Student: A loop cysteine, the first in a Cys-Gly-Gly-Cys motif, stands out on this target, a thioredoxin domain-containing protein from Enterobacterales.

The target sequence is MWRKTVGLCALLLLLSACKQEEVAVGEVAPQLAAYDLQGKPVALEQWRGKQVYLNFWSASCGGCLAEMAALDKLSQQYQQDIVVVAINTDPEQVDIAPVLAQRNISYPVIRDQLGITQERYQVIGTPTSFMIDRNGKVTELHQGARDEKALTTLFQQWAAGA

The starting minibinder is DDFIDINALLLLLLAALAARRRRLRRRIQQLQQFNQQNRQENQQQQRQFQRQARRASPRERRQIQQEAQRHRRNFQAHQQQFQRRIRRIRRRLR

Here is the predicted structure of the unmutated complex.
Amino acid sequence: MWRKTVGLCALLLLLSACKQEEVAVGEVAPQLAAYDLQGKPVALEQWRGKQVYLNFWSASCGGCLAEMAALDKLSQQYQQDIVVVAINTDPEQVDIAPVLAQRNISYPVIRDQLGITQERYQVIGTPTSFMIDRNGKVTELHQGARDEKALTTLFQQWAAGA
Amino acid sequence: DDFIDINALLLLLLAALAARRRRLRRRIQQLQQFNQQNRQENQQQQRQFQRQARRASPRERRQIQQEAQRHRRNFQAHQQQFQRRIRRIRRRLR
Repeated sequence: MWRKTVGLCALLLLLSACKQEEVAVGEVAPQLAAYDLQGKPVALEQWRGKQVYLNFWSASCGGCLAEMAALDKLSQQYQQDIVVVAINTDPEQVDIAPVLAQRNISYPVIRDQLGITQERYQVIGTPTSFMIDRNGKVTELHQGARDEKALTTLFQQWAAGA
Repeated sequence: DDFIDINALLLLLLAALAARRRRLRRRIQQLQQFNQQNRQENQQQQRQFQRQARRASPRERRQIQQEAQRHRRNFQAHQQQFQRRIRRIRRRLR
């Protein structure tokens, strides 16, 4: 009894340690380890009941910057069904406030200063986006930028299928 | 002994550890490839700043040179973050 119970517990602990908190399509989205611009921790649960377009971006990423106007427009247009949440991947030393002010960005921007969220979401480059359903499960991962037409079509179809 | 062979547990553990190490090594390689692209893009952007500065008025040239300098400082900060991220992953391989 005791040896079998210890063996099973050890196996379960080993499986838990080997199964990293990593993103997978069809699975619950990993917890954020990121802070808003006022330094408050942010959790995905804040947007429960809405579809979340989680977008990893950098101030030095031309494709990221090119998407911002379209994402801001779509975030306002579909605000009843979809929230755009942008996770900045720049180190803390990089000032992102001018970038956001110049573009009048209205969607939530949070910072992954320690890079923990990037590791959990296995983000290699930017932009990288994740579509998260109303239940907090990842339904799609996309690497690279989309143009305004592609983003518009995506949001229209996603909101209609909700 | 009864339901789980100790040798089978060891083999599962070793296989899981090997798979984890392989995933971490692949992630390092992907990050290094992405960082190489970032270095190339930084070089192209700095050349573009130089071309813009050559065509600009003296006042505009100063603004372009200040922007180029800010871009270089931000790129250096990104390189430091990249190295810290690589070191963090390598510690998990030890």

How do they meet?

Tutor: Binder helix 1 rests on target Ile124 and Gly125, while helix 2 follows the target loop from Thr89 to Val94. All structures and changes in binding here are computed, not measured.

Student: Is binding gained or reduced with binder substitutions Leu24→Asn in helix 1 and Arg85→Lys in helix 2?

Tutor: Greatly reduced, in the prediction, with no reliable pose. Leu24 has no lasting contact, whereas Arg85 hydrogen-bonds to target Gln118 and the Val123 backbone. Lysine may not reproduce those bonds, but either substitution could be responsible.

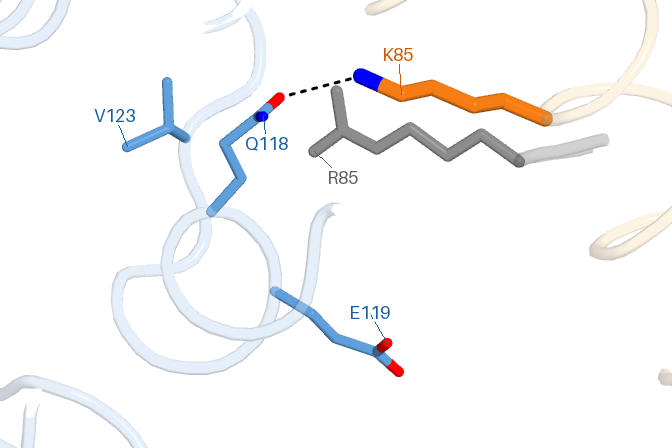
Arg85→Lys near target Gln118, Glu119 and Val123, with old side chains gray, new ones orange and target residues blue. In every panel, a dashed line is a polar contact in that particular model; the discussion ignores those that don't recur across predictions.

Student: Should His78→Glu, in helix 2, be considered a gain-of-binding candidate?

Tutor: No, it is predicted to lose binding, and its placement is uncertain. His78 hydrogen-bonds to target Asp90 and lies against Pro91. A carboxylate there would plausibly repel the aspartate.

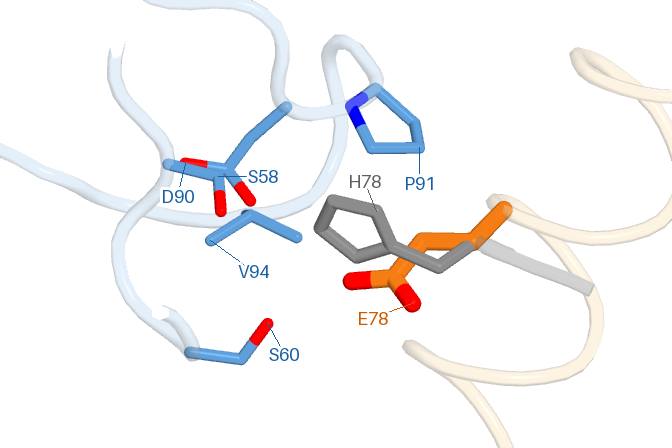
His78→Glu near target Ser60, Asp90 and Pro91.

Student: Where does His71→Phe with Asn74→Ala, both in helix 2, land relative to the start?

Tutor: Above it, as modelled, becoming the working design. His71 has no steady partner, but Phe71 covers target Ala59 through Gly62, including Cys61, plus Leu65. Ala74 keeps the asparagine's contact with target Val94 and adds Ala59 and Ser60.

The pose shifts: binder Glu67 engages target Gln102 and Arg103, and binder Arg70 meets Pro98, while binder Arg27 and His78 release Glu22 and Asp90. A nonpolar ring with a small neighbor may let the helix settle, though neither is tested alone.

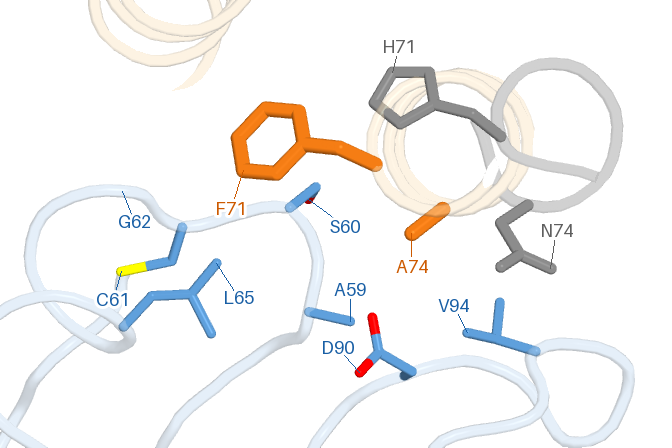
His71→Phe and Asn74→Ala near target Ala59, Ser60, Cys61, Leu65 and Val94.

Student: Is Phe3→Tyr, in the binder's opening loop, better, worse or the same?

Tutor: About the same, computationally. Phenylalanine rests on target Arg3, while tyrosine only grazes it. Binder Ala16 picks up target Cys18, without evident benefit.

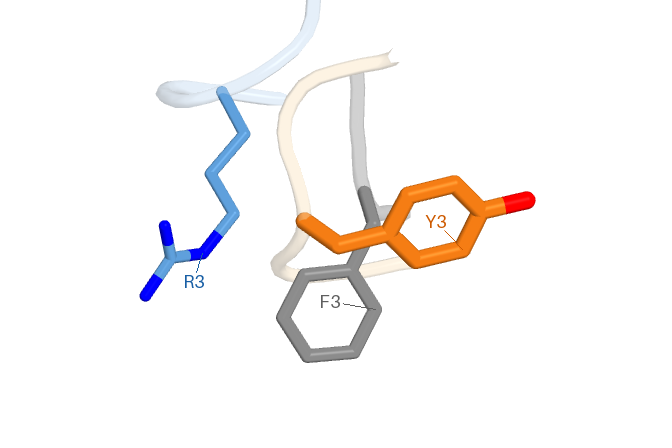
Phe3→Tyr beside target Arg3.

Student: Do Phe3→Leu, Leu9→Met in helix 1 and Ala77→Leu in helix 2 damage the interface?

Tutor: No, predicted binding holds. Leu3 gives up target Arg3, Met9 trades Gly7 for a brush with Leu8, and Leu77 trades Pro91 for Gln93 and Val94. Binder Phe75 also reaches target Ser60. The working design stays.

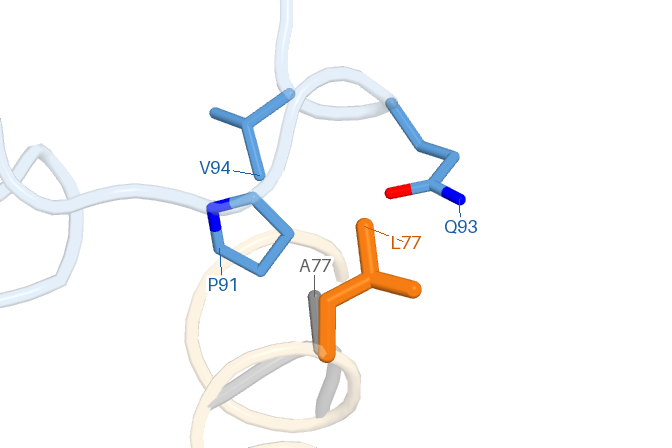
Ala77→Leu near target Pro91, Gln93 and Val94.

Student: Would you rate Asp1→Glu, at the binder's tip, positive, negative or null for affinity?

Tutor: Null, the prediction suggests. Aspartate has no stable contact, and glutamate, with the same charge, merely skims target Lys4.

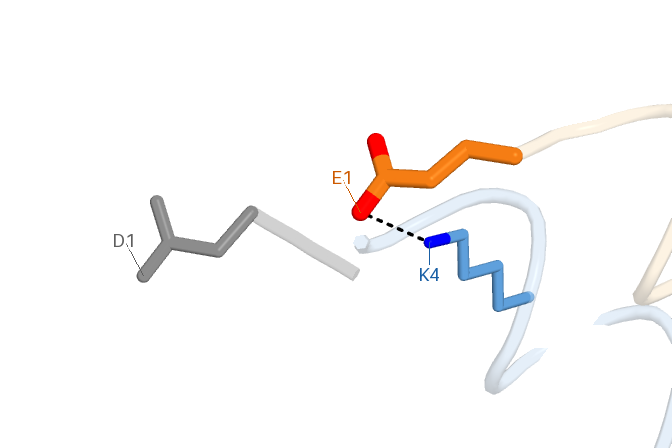
Asp1→Glu near target Lys4, with the old binder overlaid on the new pose.

Student: Is binding gained or reduced with Phe34→Met and Glu41→Asp in helix 1, plus His78→Phe?

Tutor: Neither; predicted binding is about unchanged, though the pose moves. Position 34 switches from target Gly125 to Ile124, position 41 stays unengaged, and position 78 only brushes Ser60 either way. Binder Phe75 again meets Ser60. Nothing carries forward.

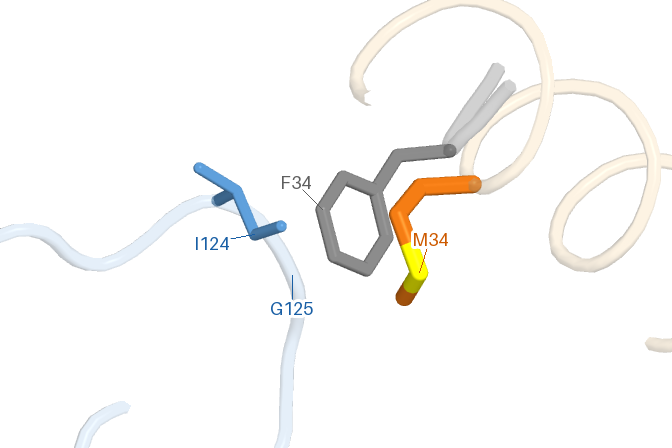
Phe34→Met near target Ile124 and Gly125.

Student: Does Ala77→Ser with Arg85→Phe count as a gain of binding?

Tutor: No, it is a large predicted loss, without a dependable pose. Ala77 sits on target Pro91, and Arg85 now lightly touches Val123 and Ile124. Serine is more polar and less favorable in helices, and phenylalanine removes a charge near target Glu119. Either might matter.

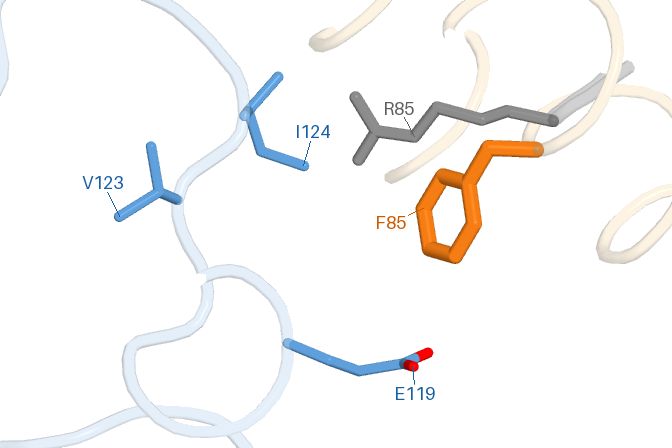
Arg85→Phe near target Glu119, Val123 and Ile124, with the candidate overlaid on the earlier pose.

Student: Where does Glu67→Thr, in helix 2, land relative to the working design?

Tutor: Far below it in the modelling, which finds no convincing pose. Glu67 hydrogen-bonds to target Gln102 and forms a salt bridge with Arg103. Threonine is shorter and uncharged, so this lone substitution probably removes an anchor.

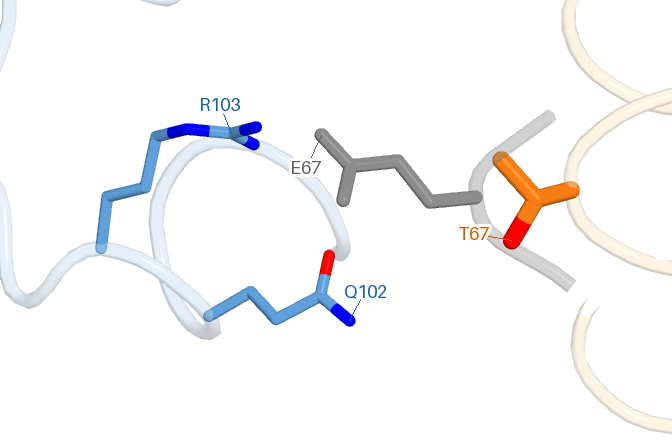
Glu67→Thr near target Gln102 and Arg103.

Student: Is Ile4→Phe, in the opening loop, better, worse or the same?

Tutor: Much the same, by prediction. Isoleucine's faint contacts with target Arg3 and Gly7 disappear, as does binder Asp2's salt bridge with target Lys4. This loop seems to contribute little.

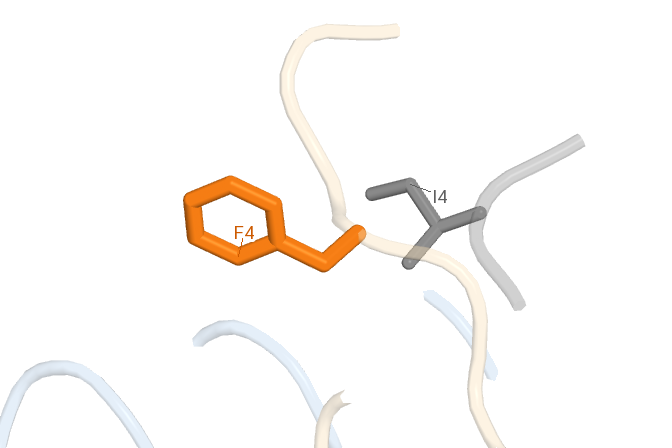
Ile4→Phe, with the old binder overlaid on the new pose and no target residue near enough to draw.

Student: Do Arg27→Lys in helix 1, Pro58→Gly in the connecting loop and Gln81→Lys in helix 2 harm the interface?

Tutor: No, they are expected to benefit binding, and all three carry forward. Lys27 keeps the contact with target Ile124 and adds a salt bridge to Glu119. Lys81 stays on target Pro91 while adding hydrogen bonds to Gln118 and the Thr89 backbone. Position 58 makes no steady contact either way. The lysines' polar links look helpful, though the credit cannot be divided.

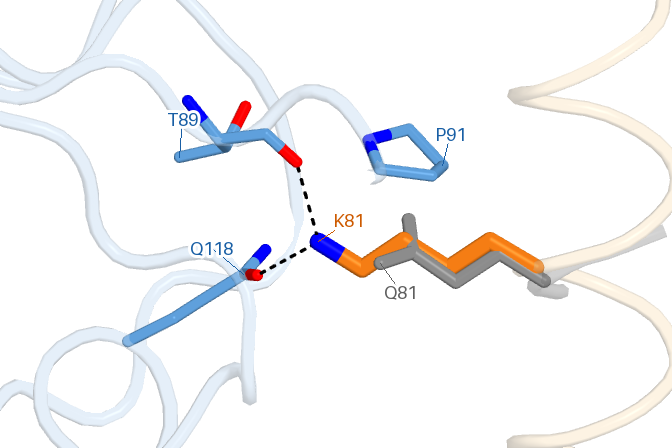
Gln81→Lys near target Thr89, Pro91 and Gln118.

Student: How would you rate Asp2→Phe, in the opening loop, with Ala74→Met?

Tutor: Strongly negative for predicted affinity. Phe2 loses the salt bridge to target Lys4, and Met74 keeps Ser60 and Val94 but loses Ala59. Binder His78 regains target Asp90, while binder Glu67 and Arg70 lose their partners. Since the Lys4 bridge seems dispensable with Ile4→Phe, I suspect methionine's bulk displaces the helix.

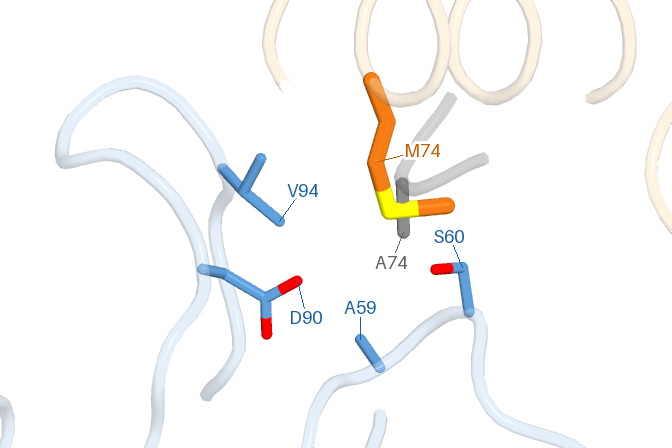
Ala74→Met near target Ala59, Ser60, Asp90 and Val94.

Student: Is binding gained or reduced with Phe34→Asn?

Tutor: Gained, according to the prediction, making this the working design. Position 34 moves from target Gly125 to Ile124, and binder Phe75 settles on Ser60. The earlier Met34 candidate shows both changes without improving, so these contacts don't fully explain the gain.

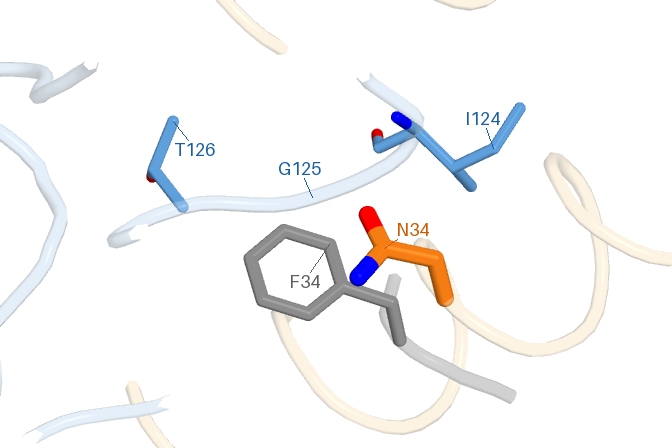
Phe34→Asn near target Ile124, Gly125 and Thr126.

Student: Is Arg23→Lys with Asn38→Trp, both in helix 1, a gain-of-binding candidate?

Tutor: No, modelled binding falls. Arg23 grazes target Cys18, whereas Lys23 pairs with Glu22. Asn38 is unengaged, whereas Trp38 contacts target Ser58, Ser60 and Cys61, hydrogen-bonding to Ser60. Binder Phe75 loses Ser60, however, so the indole may crowd this loop.

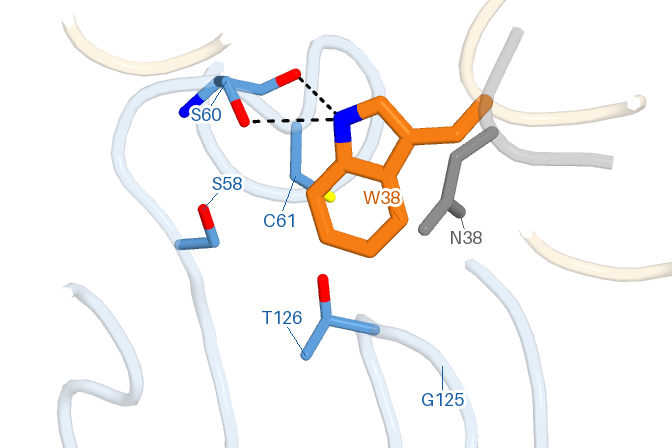
Asn38→Trp near target Ser58, Ser60, Cys61 and Gly125.

Student: Where does Asn38→Trp land when paired with His78→Glu?

Tutor: Below the working design, as computed. Trp38 again lies against target Ser58 and Ser60, bonding to the latter's backbone, while Glu78 adds only a faint touch of Pro91 to histidine's brush with Ser60. Tryptophan is common to both losses, but Glu78 also fares poorly alone in the starting design.

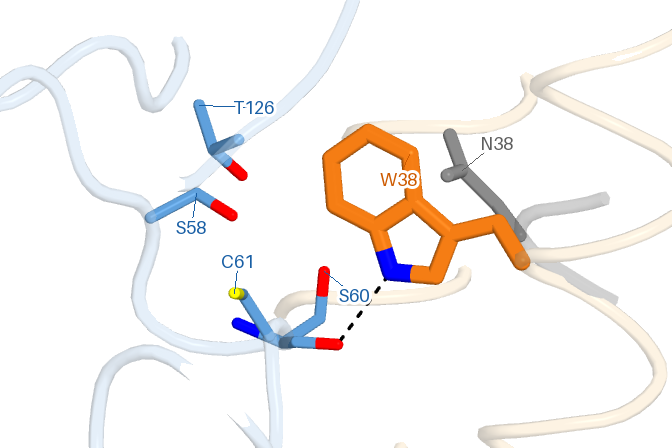
Asn38→Trp near target Ser58, Ser60, Cys61 and Thr126.

Student: Is Ala77→Trp with His78→Ile better, worse or the same?

Tutor: Much worse, in the prediction. Trp77 adds target Val94 to alanine's contacts with Pro91 and Gln93, and Ile78 leaves Ser60 for Asp90. Leucine at 77 and phenylalanine at 78 appear tolerated earlier, so perhaps tryptophan is too large, or branched isoleucine suits neither the helix nor a charged neighbor.

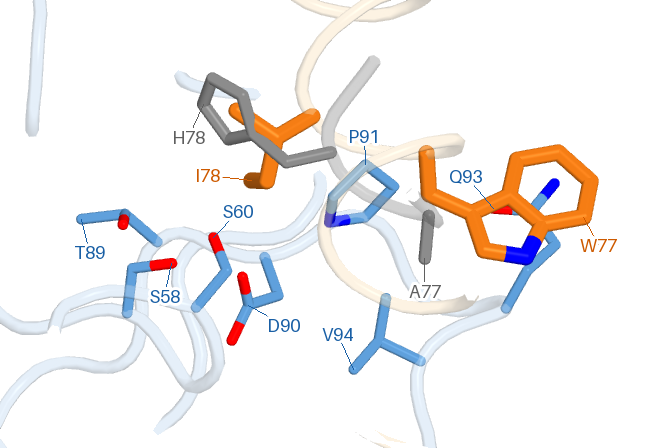
Ala77→Trp and His78→Ile near target Asp90, Pro91, Gln93 and Val94.

Student: Do Ala8→Glu and Leu31→Ile, both in helix 1, damage the interface?

Tutor: No, binding is expected to hold about level. Position 8 remains unengaged, and Ile31 preserves leucine's nonpolar contact with target Ile124. Binder Arg85 gains a hydrogen bond to the Ile124 backbone, but the working design stays.

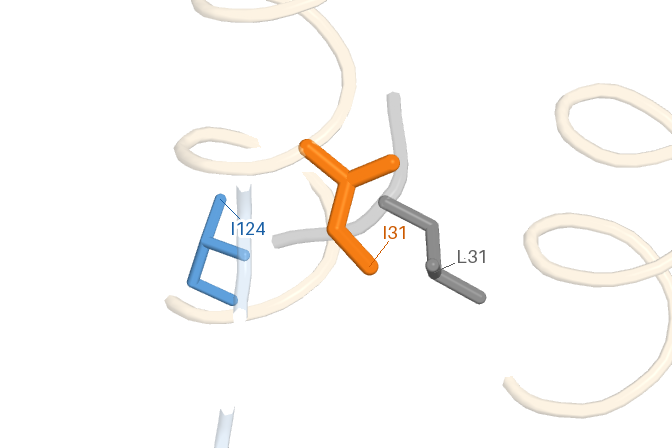
Leu31→Ile beside target Ile124.

Student: Which design is best overall?

Tutor: The one carrying Arg27→Lys, Phe34→Asn, Pro58→Gly, His71→Phe, Asn74→Ala and Gln81→Lys. Its interface is confidently modelled, and its predicted binding is far better than the start's.

Its sequence is DDFIDINALLLLLLAALAARRRRLRRKIQQLQQNNQQNRQENQQQQRQFQRQARRASGRERRQIQQEAQRFRRAFQAHQQKFQRRIRRIRRRLR

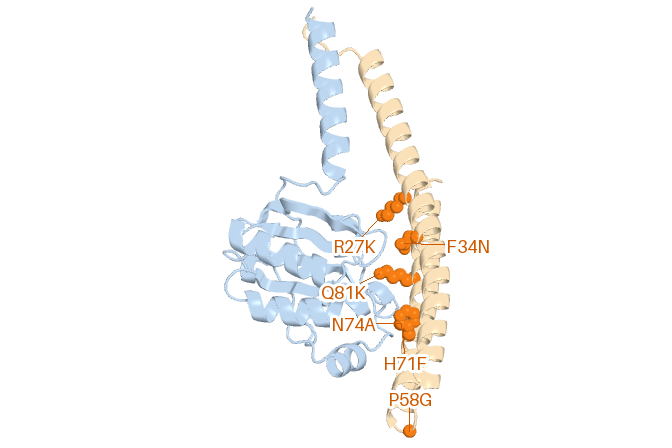
The final complex, with the target pale blue, the binder pale orange and side chains that differ from the start as orange spheres.

Student: What does this target want from a binder?

Tutor: The predictions favor an aromatic ring at binder position 71 over target Cys61 and Leu65, with small Ala74 against Ala59, Ser60 and Val94. Most clearly, they favor keeping acidic Glu67 facing target Gln102 and Arg103. Binder Arg70, Phe75 and Ala77 rest on target Pro98, Ser60 and Pro91, respectively.

They also favor positive side chains at binder 27, 81 and 85, which between them reach target Glu119, Gln118 and the backbones of Thr89 and Val123. Binder Lys27, Gln30, Leu31 and Asn34 surround target Ile124, with asparagine preferred over phenylalanine at 34.

They disfavor threonine at binder 67 and glutamate at 78. Less certainly, because these substitutions come in pairs, they argue against methionine at 74, tryptophan at 38 or 77, and replacing Arg85.